The starting design is a helical minibinder of 92 residues, set against a DUF1902 domain-containing protein from Devosiaceae. All structures and binding outcomes here are computed predictions, not experimental measurements.

Target sequence: MSHFRTFTGDEPAGTIIVRLVSGEDGPRAFIRQVSDPSDEAEESIEQSEQLAVEEALALARNKAANIEGGAEIVIDLGPEAEWDERWGRLA

Starting design: SRGFRERLERLRRELMSTRDPEAYERILRRVLEVLEEMGEWAIREGDEESLREARKRLKIQAWLFEDVSPEVAERARRLLARVRERLRRIRQ

A model of the two together, with the target as the first chain:
């Protein structure tokens, strides 16, 4: 079972953030990765690139697995977005 | 029609179900191959819908390959730039 934690707004560089929003055809997700403030001024994934939630979570999990030492995946629930327990445990 | 969407959807389902890192990389490389075919076709034909899908997916592929193969990530970024330029000409 996948485990995720809630976005706190102050995440270290390398953290993968999956933001859930309520879309017109159901829940959608965006992926971004926190940039190192010393080296990166621009996020590499644009907010306009919406994905299905399950796809976003799978991509995030696989990206984290390929990072040396791993990376934390955190969930940023938008105002009207709801977590679905089928996606895993959200703490 | 070349059925690109169906080919990509099948690969995405495989990607979501795999847990083996080597299998995962092989699937990602196959996705990039399909995106290259689709992107080249979309650039040639000026198909806006396919160009937008290619833009979206190539950004994701470049990001994923950064930690696997920087050379492949750069390959994806070069095609992404061409897709973006083609979209800009359509949308003027």
């Amino acid at each position: 079972m996948s485990h995720f934690r809630t976005f706190t707004g102050d995440e270290p560089a390398g953290t993968i953030i999956v933001r859930l929003v309520s879309g017109e055809d159901g829940p959608r997700a965006f992926i971004r990765q926190v940039s190192d403030p010393s080296d990166e001024a621009e996020e590499s994934i644009e907010q306009s690139e919406q994905l299905a939630v399950e796809e976003a979570l799978a991509l995030a999990r696989n990206k984290a697995a390929n990072i040396e030492g791993g990376a934390e995946i955190v969930i940023d629930l938008g105002p009207e977005a709801e977590w679905d327990e089928r996606w895993g445990r959200l703490a | 029609s070349r059925g690109f969407r169906e080919r990509l959807e099948r690969l995405r389902r495989e990607l979501m179900s795999t847990r083996d890192p080597e299998a995962y990389e092989r699937i990602l490389r196959r996705v990039l191959e399909v995106l290259e075919e689709m992107g080249e076709w979309a650039i040639r034909e000026g198909d806006e819908e396919s160009l937008r899908e290619a833009r979206k997916r190539l950004k994701i592929q470049a990001w994923l390959f950064e930690d696997v193969s920087p050379e492949v990530a750069e390959r994806a970024r070069r095609l992404l730039a061409r897709v973006r330029e083609r979209l800009r000409r359509i949308r003027q």

The binder's third helix supplies most of the contacts. Its Trp63 lies against target Ile16, Ile31, Gln33 and Lys63, hydrogen bonding to Gln33 and, through its backbone, to Lys63. Binder Glu66 and Asp67 both form salt bridges with that lysine. From the first helix, Arg12 pairs with target Glu55 and Met16 rests on target Ala58. Each step makes replacements in the parent sequence, meaning the best binder design so far.

The first step is Y24Q+W63E. Binder Tyr24, in the second helix, leans on target Asn62, while Trp63 covers the two target isoleucines. Once the pair is introduced, the predicted interaction weakens greatly, and the parent stays. The variant has no reliable pose. A carboxylate probably suits the isoleucine patch poorly, though the loss of the tyrosine may also matter.

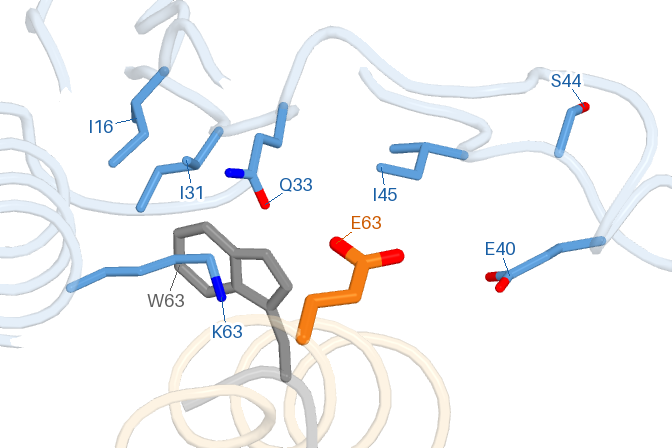
W63E, with the old side chain gray, the new one orange, and target residues including Ile16, Ile31, Gln33 and Lys63 blue. Here and below, any dashes link polar atoms that lie close in one sampled model; the description keeps to bonds found in a majority of the models.

K56R changes a third-helix lysine that touches target Glu49, hydrogen bonds to the Gln50 backbone and lies near Arg28. Against the parent sequence, the prediction is far worse. No dependable pose emerges, but a bulkier cation may be harder to accommodate beside the target's arginine.

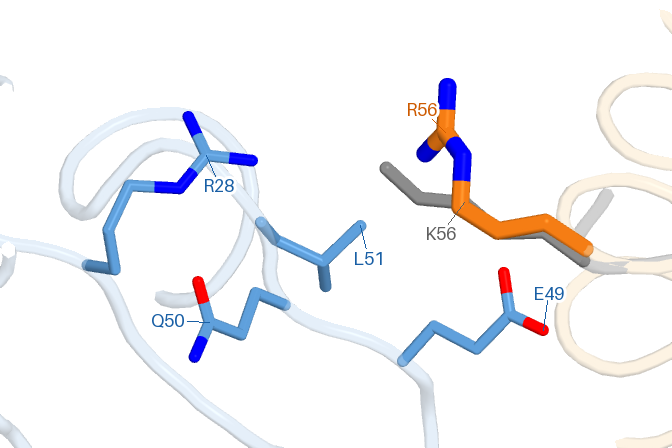
K56R with target Arg28, Glu49, Gln50 and Leu51.

One turn along the helix, I60L replaces an isoleucine that only grazes target Leu51 and Leu59. Predicted binding by this variant far surpasses that of the parent, and I60L is carried forward. Leu60 settles against target Glu49 and Leu51, and the pose shifts. Binder Arg12 gains a salt bridge to target Glu49, Met16 reaches target Leu59 and Arg55 meets target Gln47, while Lys56 loses its hydrogen bond. Moving the side-chain branch outward probably lets the helix seat better without changing its hydrophobic character.

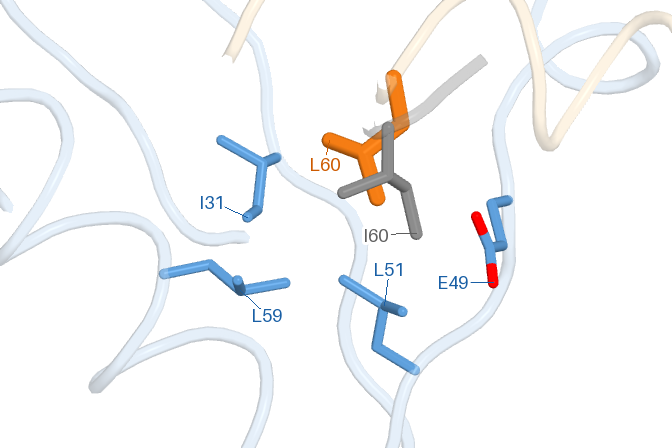
I60L with target Ile31, Glu49, Leu51 and Leu59.

L15A shortens a first-helix leucine in marginal contact with target Leu59. With alanine in place, the modelled interaction weakens, so leucine stays. Ala15 makes no lasting contact, and neighbouring Met16 trades target Ala58 and Leu59 for Glu54. The leucine may serve to hold its neighbour over the nonpolar surface.

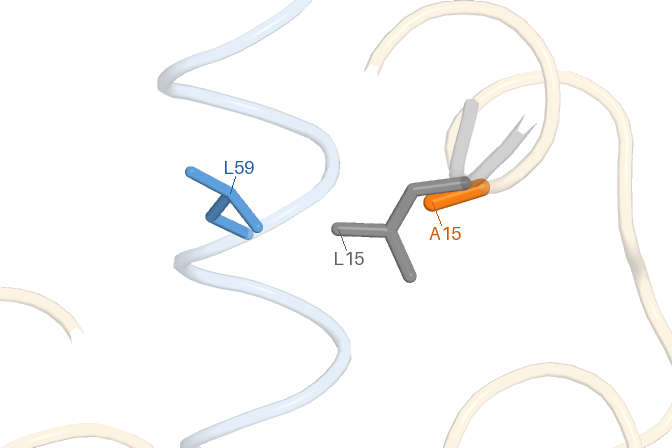
L15A with target Leu59.

M16K+W63E puts charges in place of binder Met16, which lies on target Glu55, Ala58 and Leu59, and Trp63, on the isoleucine patch. The computed result is far worse than the parent's, and the pair is dropped. No pose is trustworthy. Burying either charge against nonpolar groups could be costly, and their effects cannot be separated.

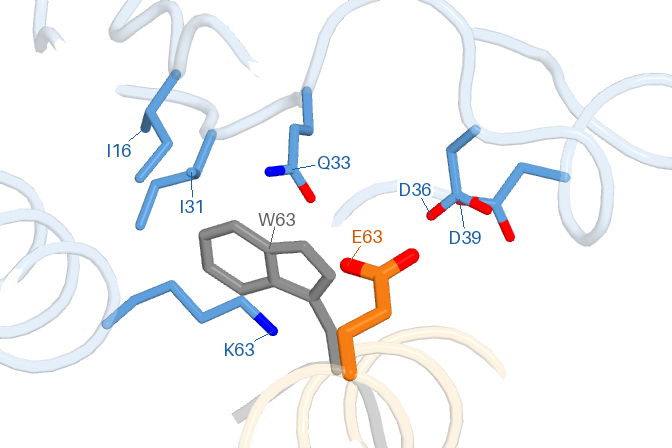
W63E, laid onto the earlier design's pose, with target residues including Ile16, Ile31, Gln33 and Lys63.

S50Y+R57K alters two third-helix residues: Ser50, without a stable target contact, and Arg57, salt-bridged to target Glu49. The variant is predicted to bind better than the parent and takes its place. Tyr50 also lacks a steady partner, and Lys57 keeps the bridge. Binder Met16 exchanges target Leu59 for Glu54, and Arg12 loses its bridge to target Glu49. These contacts do not explain the gain.

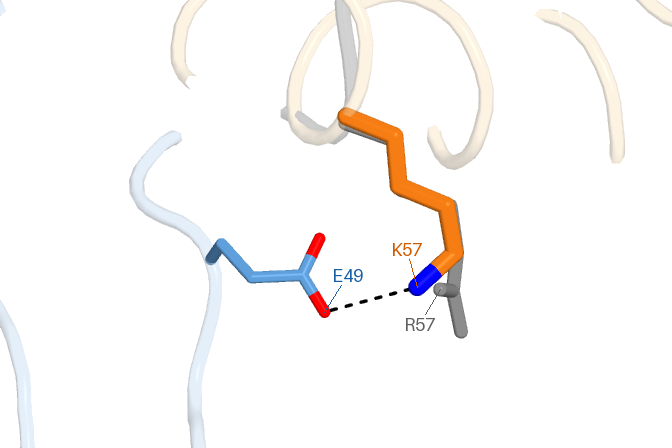
R57K with target Glu49.

The next step, K56Y+L64Y, replaces a lysine lying along target Gln47 and Ser48 and a leucine resting on target Leu59. Once both tyrosines are present, predicted binding weakens, and neither is kept. Tyr56 touches target Glu49 and hydrogen bonds to its backbone, while Tyr64 spreads over target Leu59, Asn62 and Lys63 and bonds to Asn66. However, binder Lys57 and Leu60 lose target Glu49, and Arg55 loses target Gln47. The rings may displace more useful contacts than they add.

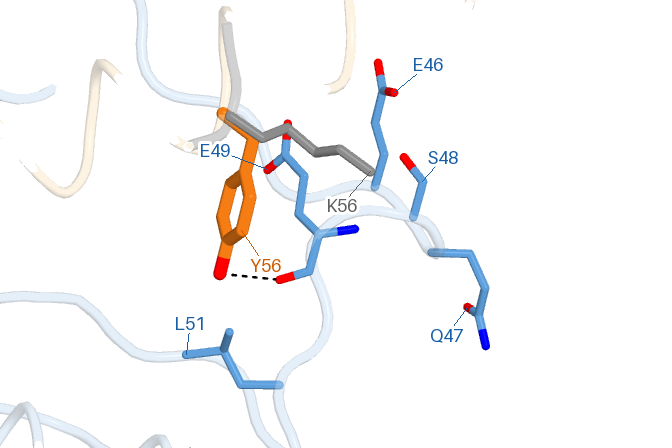
K56Y with target Glu46, Gln47, Ser48, Glu49 and Leu51.

I90L changes a fourth-helix residue with no regular target contact. Variant and parent are about equivalent in the prediction, and the parent is retained. Leu90 is no more engaged, as might be expected of a conservative exchange away from the interface.

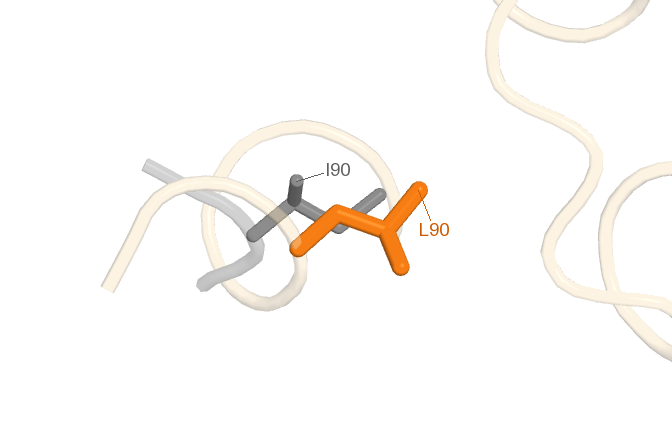
I90L, with no target residue close enough to be drawn.

R12H replaces the arginine that now lies against target Glu55. Expected binding by the variant trails that of the parent, so arginine remains. His12 touches and hydrogen bonds to the same glutamate, while binder Met16 loses target Glu54. A shorter, mostly neutral side chain probably complements this acidic region less well.

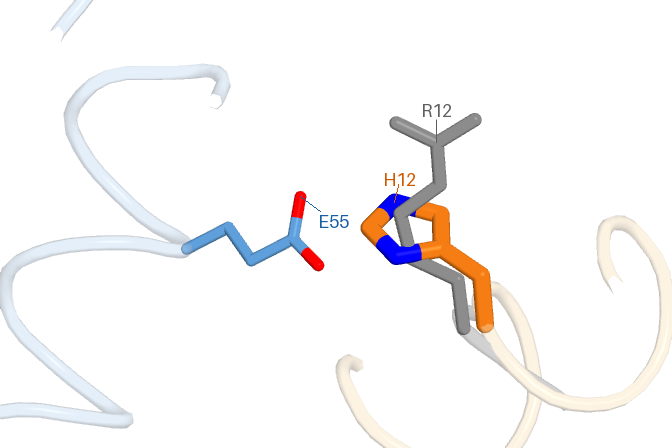
R12H with target Glu55.

R12Q+R84L changes that same partner of target Glu55 together with fourth-helix Arg84, which has no steady contact. When both are introduced, the computed interaction weakens sharply, and the parent stands. The variant cannot be placed with confidence. Removing two positive charges may reduce attraction to a site rich in glutamate.

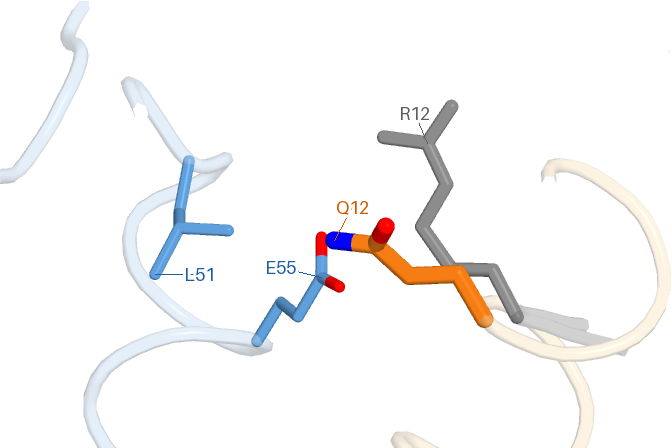
R12Q, laid onto the earlier design's pose, with target Leu51 and Glu55.

In L28K+K59A, binder Leu28 initially brushes target Leu59 and Asn62, and binder Lys59 forms a salt bridge with target Glu43. Relative to the parent, the prediction is far worse, and both replacements are discarded. Lys28 finds no stable partner, Ala59 only skims target Ile45, and the pose shifts, with binder Arg55 and Lys56 losing their hold on target Gln47 and Ser48. The missing bridge could be responsible, as could a new charge disturbing the packing of the second helix.

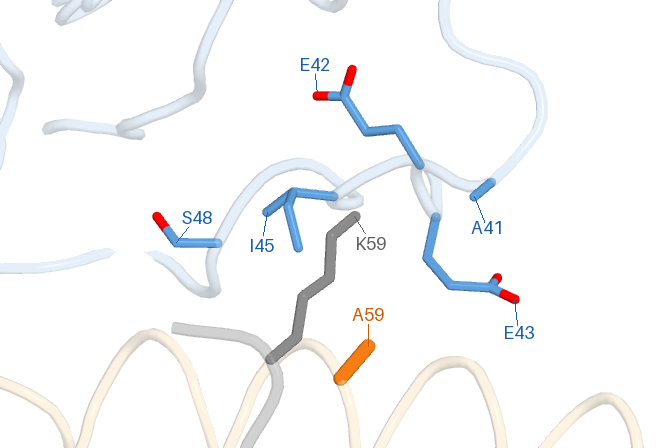
K59A with target residues including Glu42, Glu43, Ile45 and Ser48.

K57R+D67N returns arginine to the position paired with target Glu49 and alters the loop aspartate that bridges to target Lys63 and touches Asn66 and Ile67. Modelled binding falls short of the parent's, and the pair is set aside. Arg57 keeps its bridge, while Asn67 keeps the packing but offers target Lys63 only a hydrogen bond. The lost charge pairing is a plausible cause, although undoing R57K may contribute.

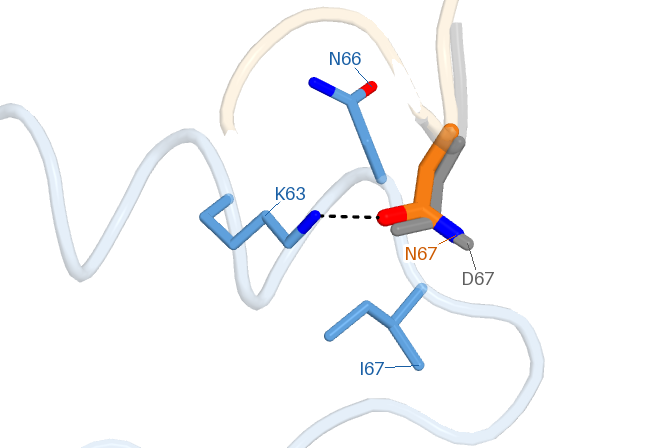
D67N with target Lys63, Asn66 and Ile67.

K57R+W63F combines the same reversal opposite target Glu49 with a smaller ring on the isoleucine patch. Once these are made, the predicted interaction weakens, leaving the parent in place. Arg57 again holds its bridge. Phe63 contacts target Ile31, Arg32, Gln33 and Lys63 and keeps the backbone hydrogen bond, but loses Ile16 and the bond to Gln33. The indole's size and NH group may both help, though this step does not isolate them.

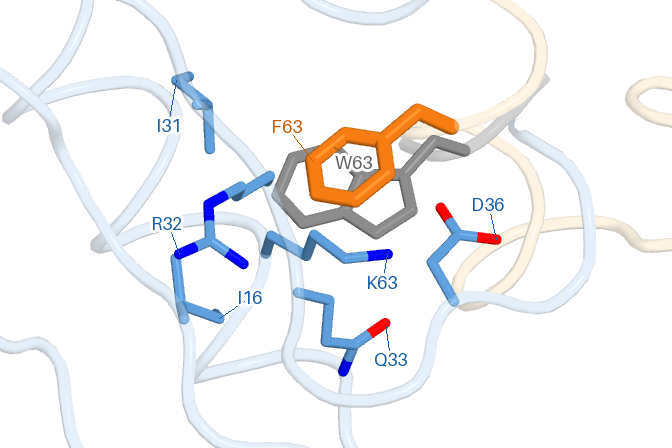
W63F with target residues including Ile16, Ile31, Arg32, Gln33 and Lys63.

R12Q+K57R replaces the binder's partners for target Glu55 and Glu49, respectively. Compared with the parent, it is computed to be far worse and is not adopted. Gln12 touches and hydrogen bonds to target Glu55, but Arg57 now makes no bridge and merely grazes that residue. Binder Arg55 and Lys56 also leave target Gln47 and Ser48. As with histidine, a neutral hydrogen bond seems a poor substitute for Arg12, with the caveat that two residues change.

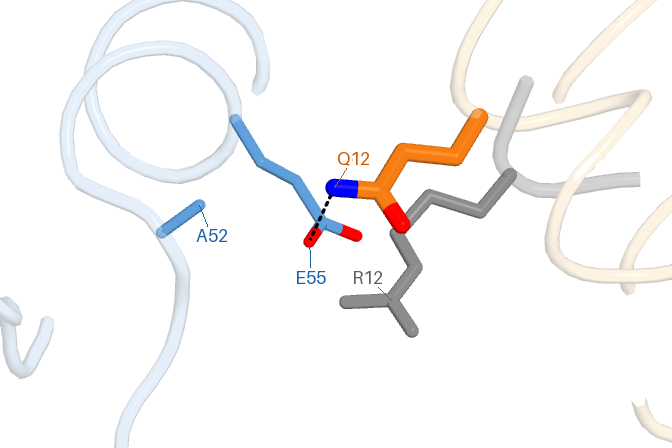
R12Q with target Ala52 and Glu55.

V68W enlarges a loop valine that rests on target Asn66. Predicted binding lags behind the parent's, and valine stays. Trp68 touches the same asparagine and gains no other partner, so the contacts give no clear reason for the decline.

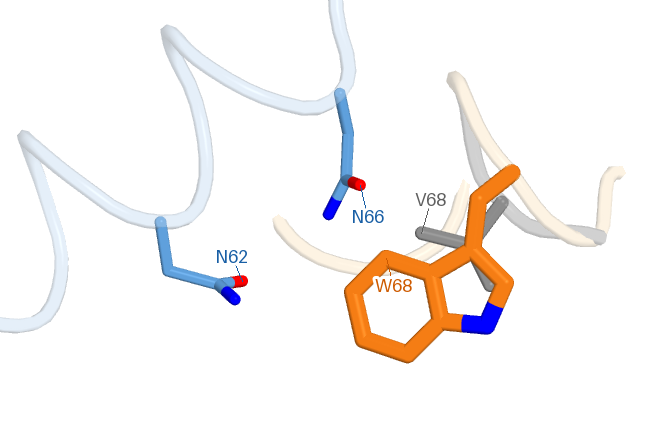
V68W with target Asn62 and Asn66.

E66Q neutralizes a glutamate salt-bridged to target Lys63. With it introduced, the modelled interaction persists essentially unaltered, and the parent is kept. Gln66 hardly reaches the lysine. This bridge appears dispensable, perhaps because binder Asp67 can still supply the countercharge.

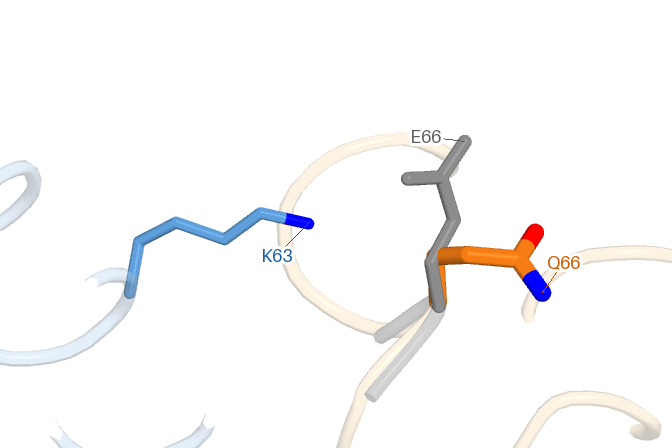
E66Q with target Lys63.

R52E+V72G changes third-helix Arg52, in glancing contact with target Glu46, and fourth-helix Val72, which has no stable target contact. Set against the parent, the prediction is better, and both are carried forward. Neither new residue engages the target steadily. Elsewhere, binder Arg12 regains its bridge to target Glu49, Leu15 meets target Leu59, and Arg55 moves from target Gln47 to Glu46. Binder Met16 and Lys56 release target Glu54 and Gln47, respectively. The benefit seems indirect and cannot be assigned to either replacement.

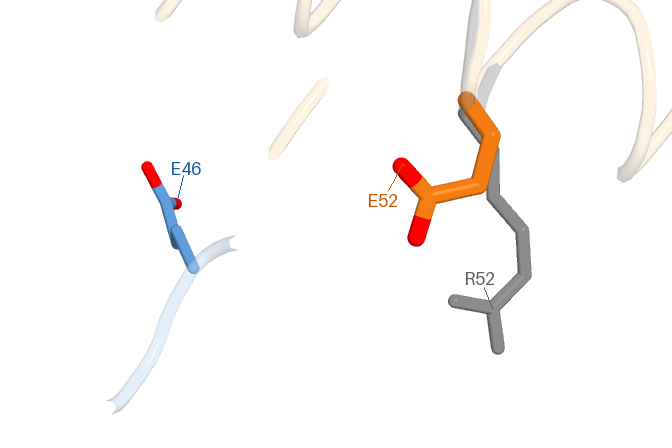
R52E with target Glu46.

The best design overall thus carries S50Y+R52E+R57K+I60L+V72G. It is predicted to bind far better than the starting design, with a confidently modelled interface.

Final sequence: SRGFRERLERLRRELMSTRDPEAYERILRRVLEVLEEMGEWAIREGDEEYLEEARKKLKLQAWLFEDVSPEGAERARRLLARVRERLRRIRQ

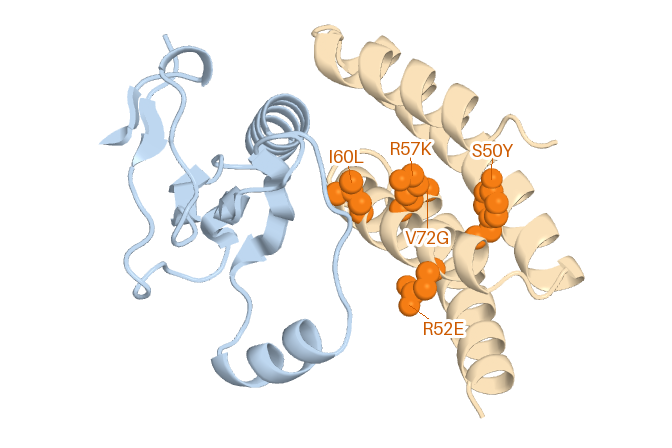
The final complex, with the target pale blue, the binder pale orange, and side chains that differ from the start as orange spheres.

For this target, the predictions favor a closely fitted nonpolar centre flanked by complementary charges. The clearest preference is for leucine over isoleucine at binder position 60, against target Leu51. Binder Leu15, Met16 and Leu64 cover the target helix around Ala58 and Leu59, with Tyr24 on target Asn62. At binder position 63, tryptophan spans target Ile16 and Ile31 while bonding to Gln33, although its alternatives appear only in paired replacements.

Around this centre, the favored design meets target Glu46, Glu49 and Glu55 with cations: arginine at binder positions 12, 55 and 84, and lysine at 56 and 57. Opposite target Lys63 it keeps an acid at position 67, while the charge at 66 appears optional. The predictions argue against neutral replacements for binder Arg12, trimming Leu15, added bulk at 56 or 68 and, less certainly, charges at the nonpolar positions. They also suggest judging each replacement by the whole interface, since new local contacts can accompany a loss, and residues with no steady contact can accompany a gain.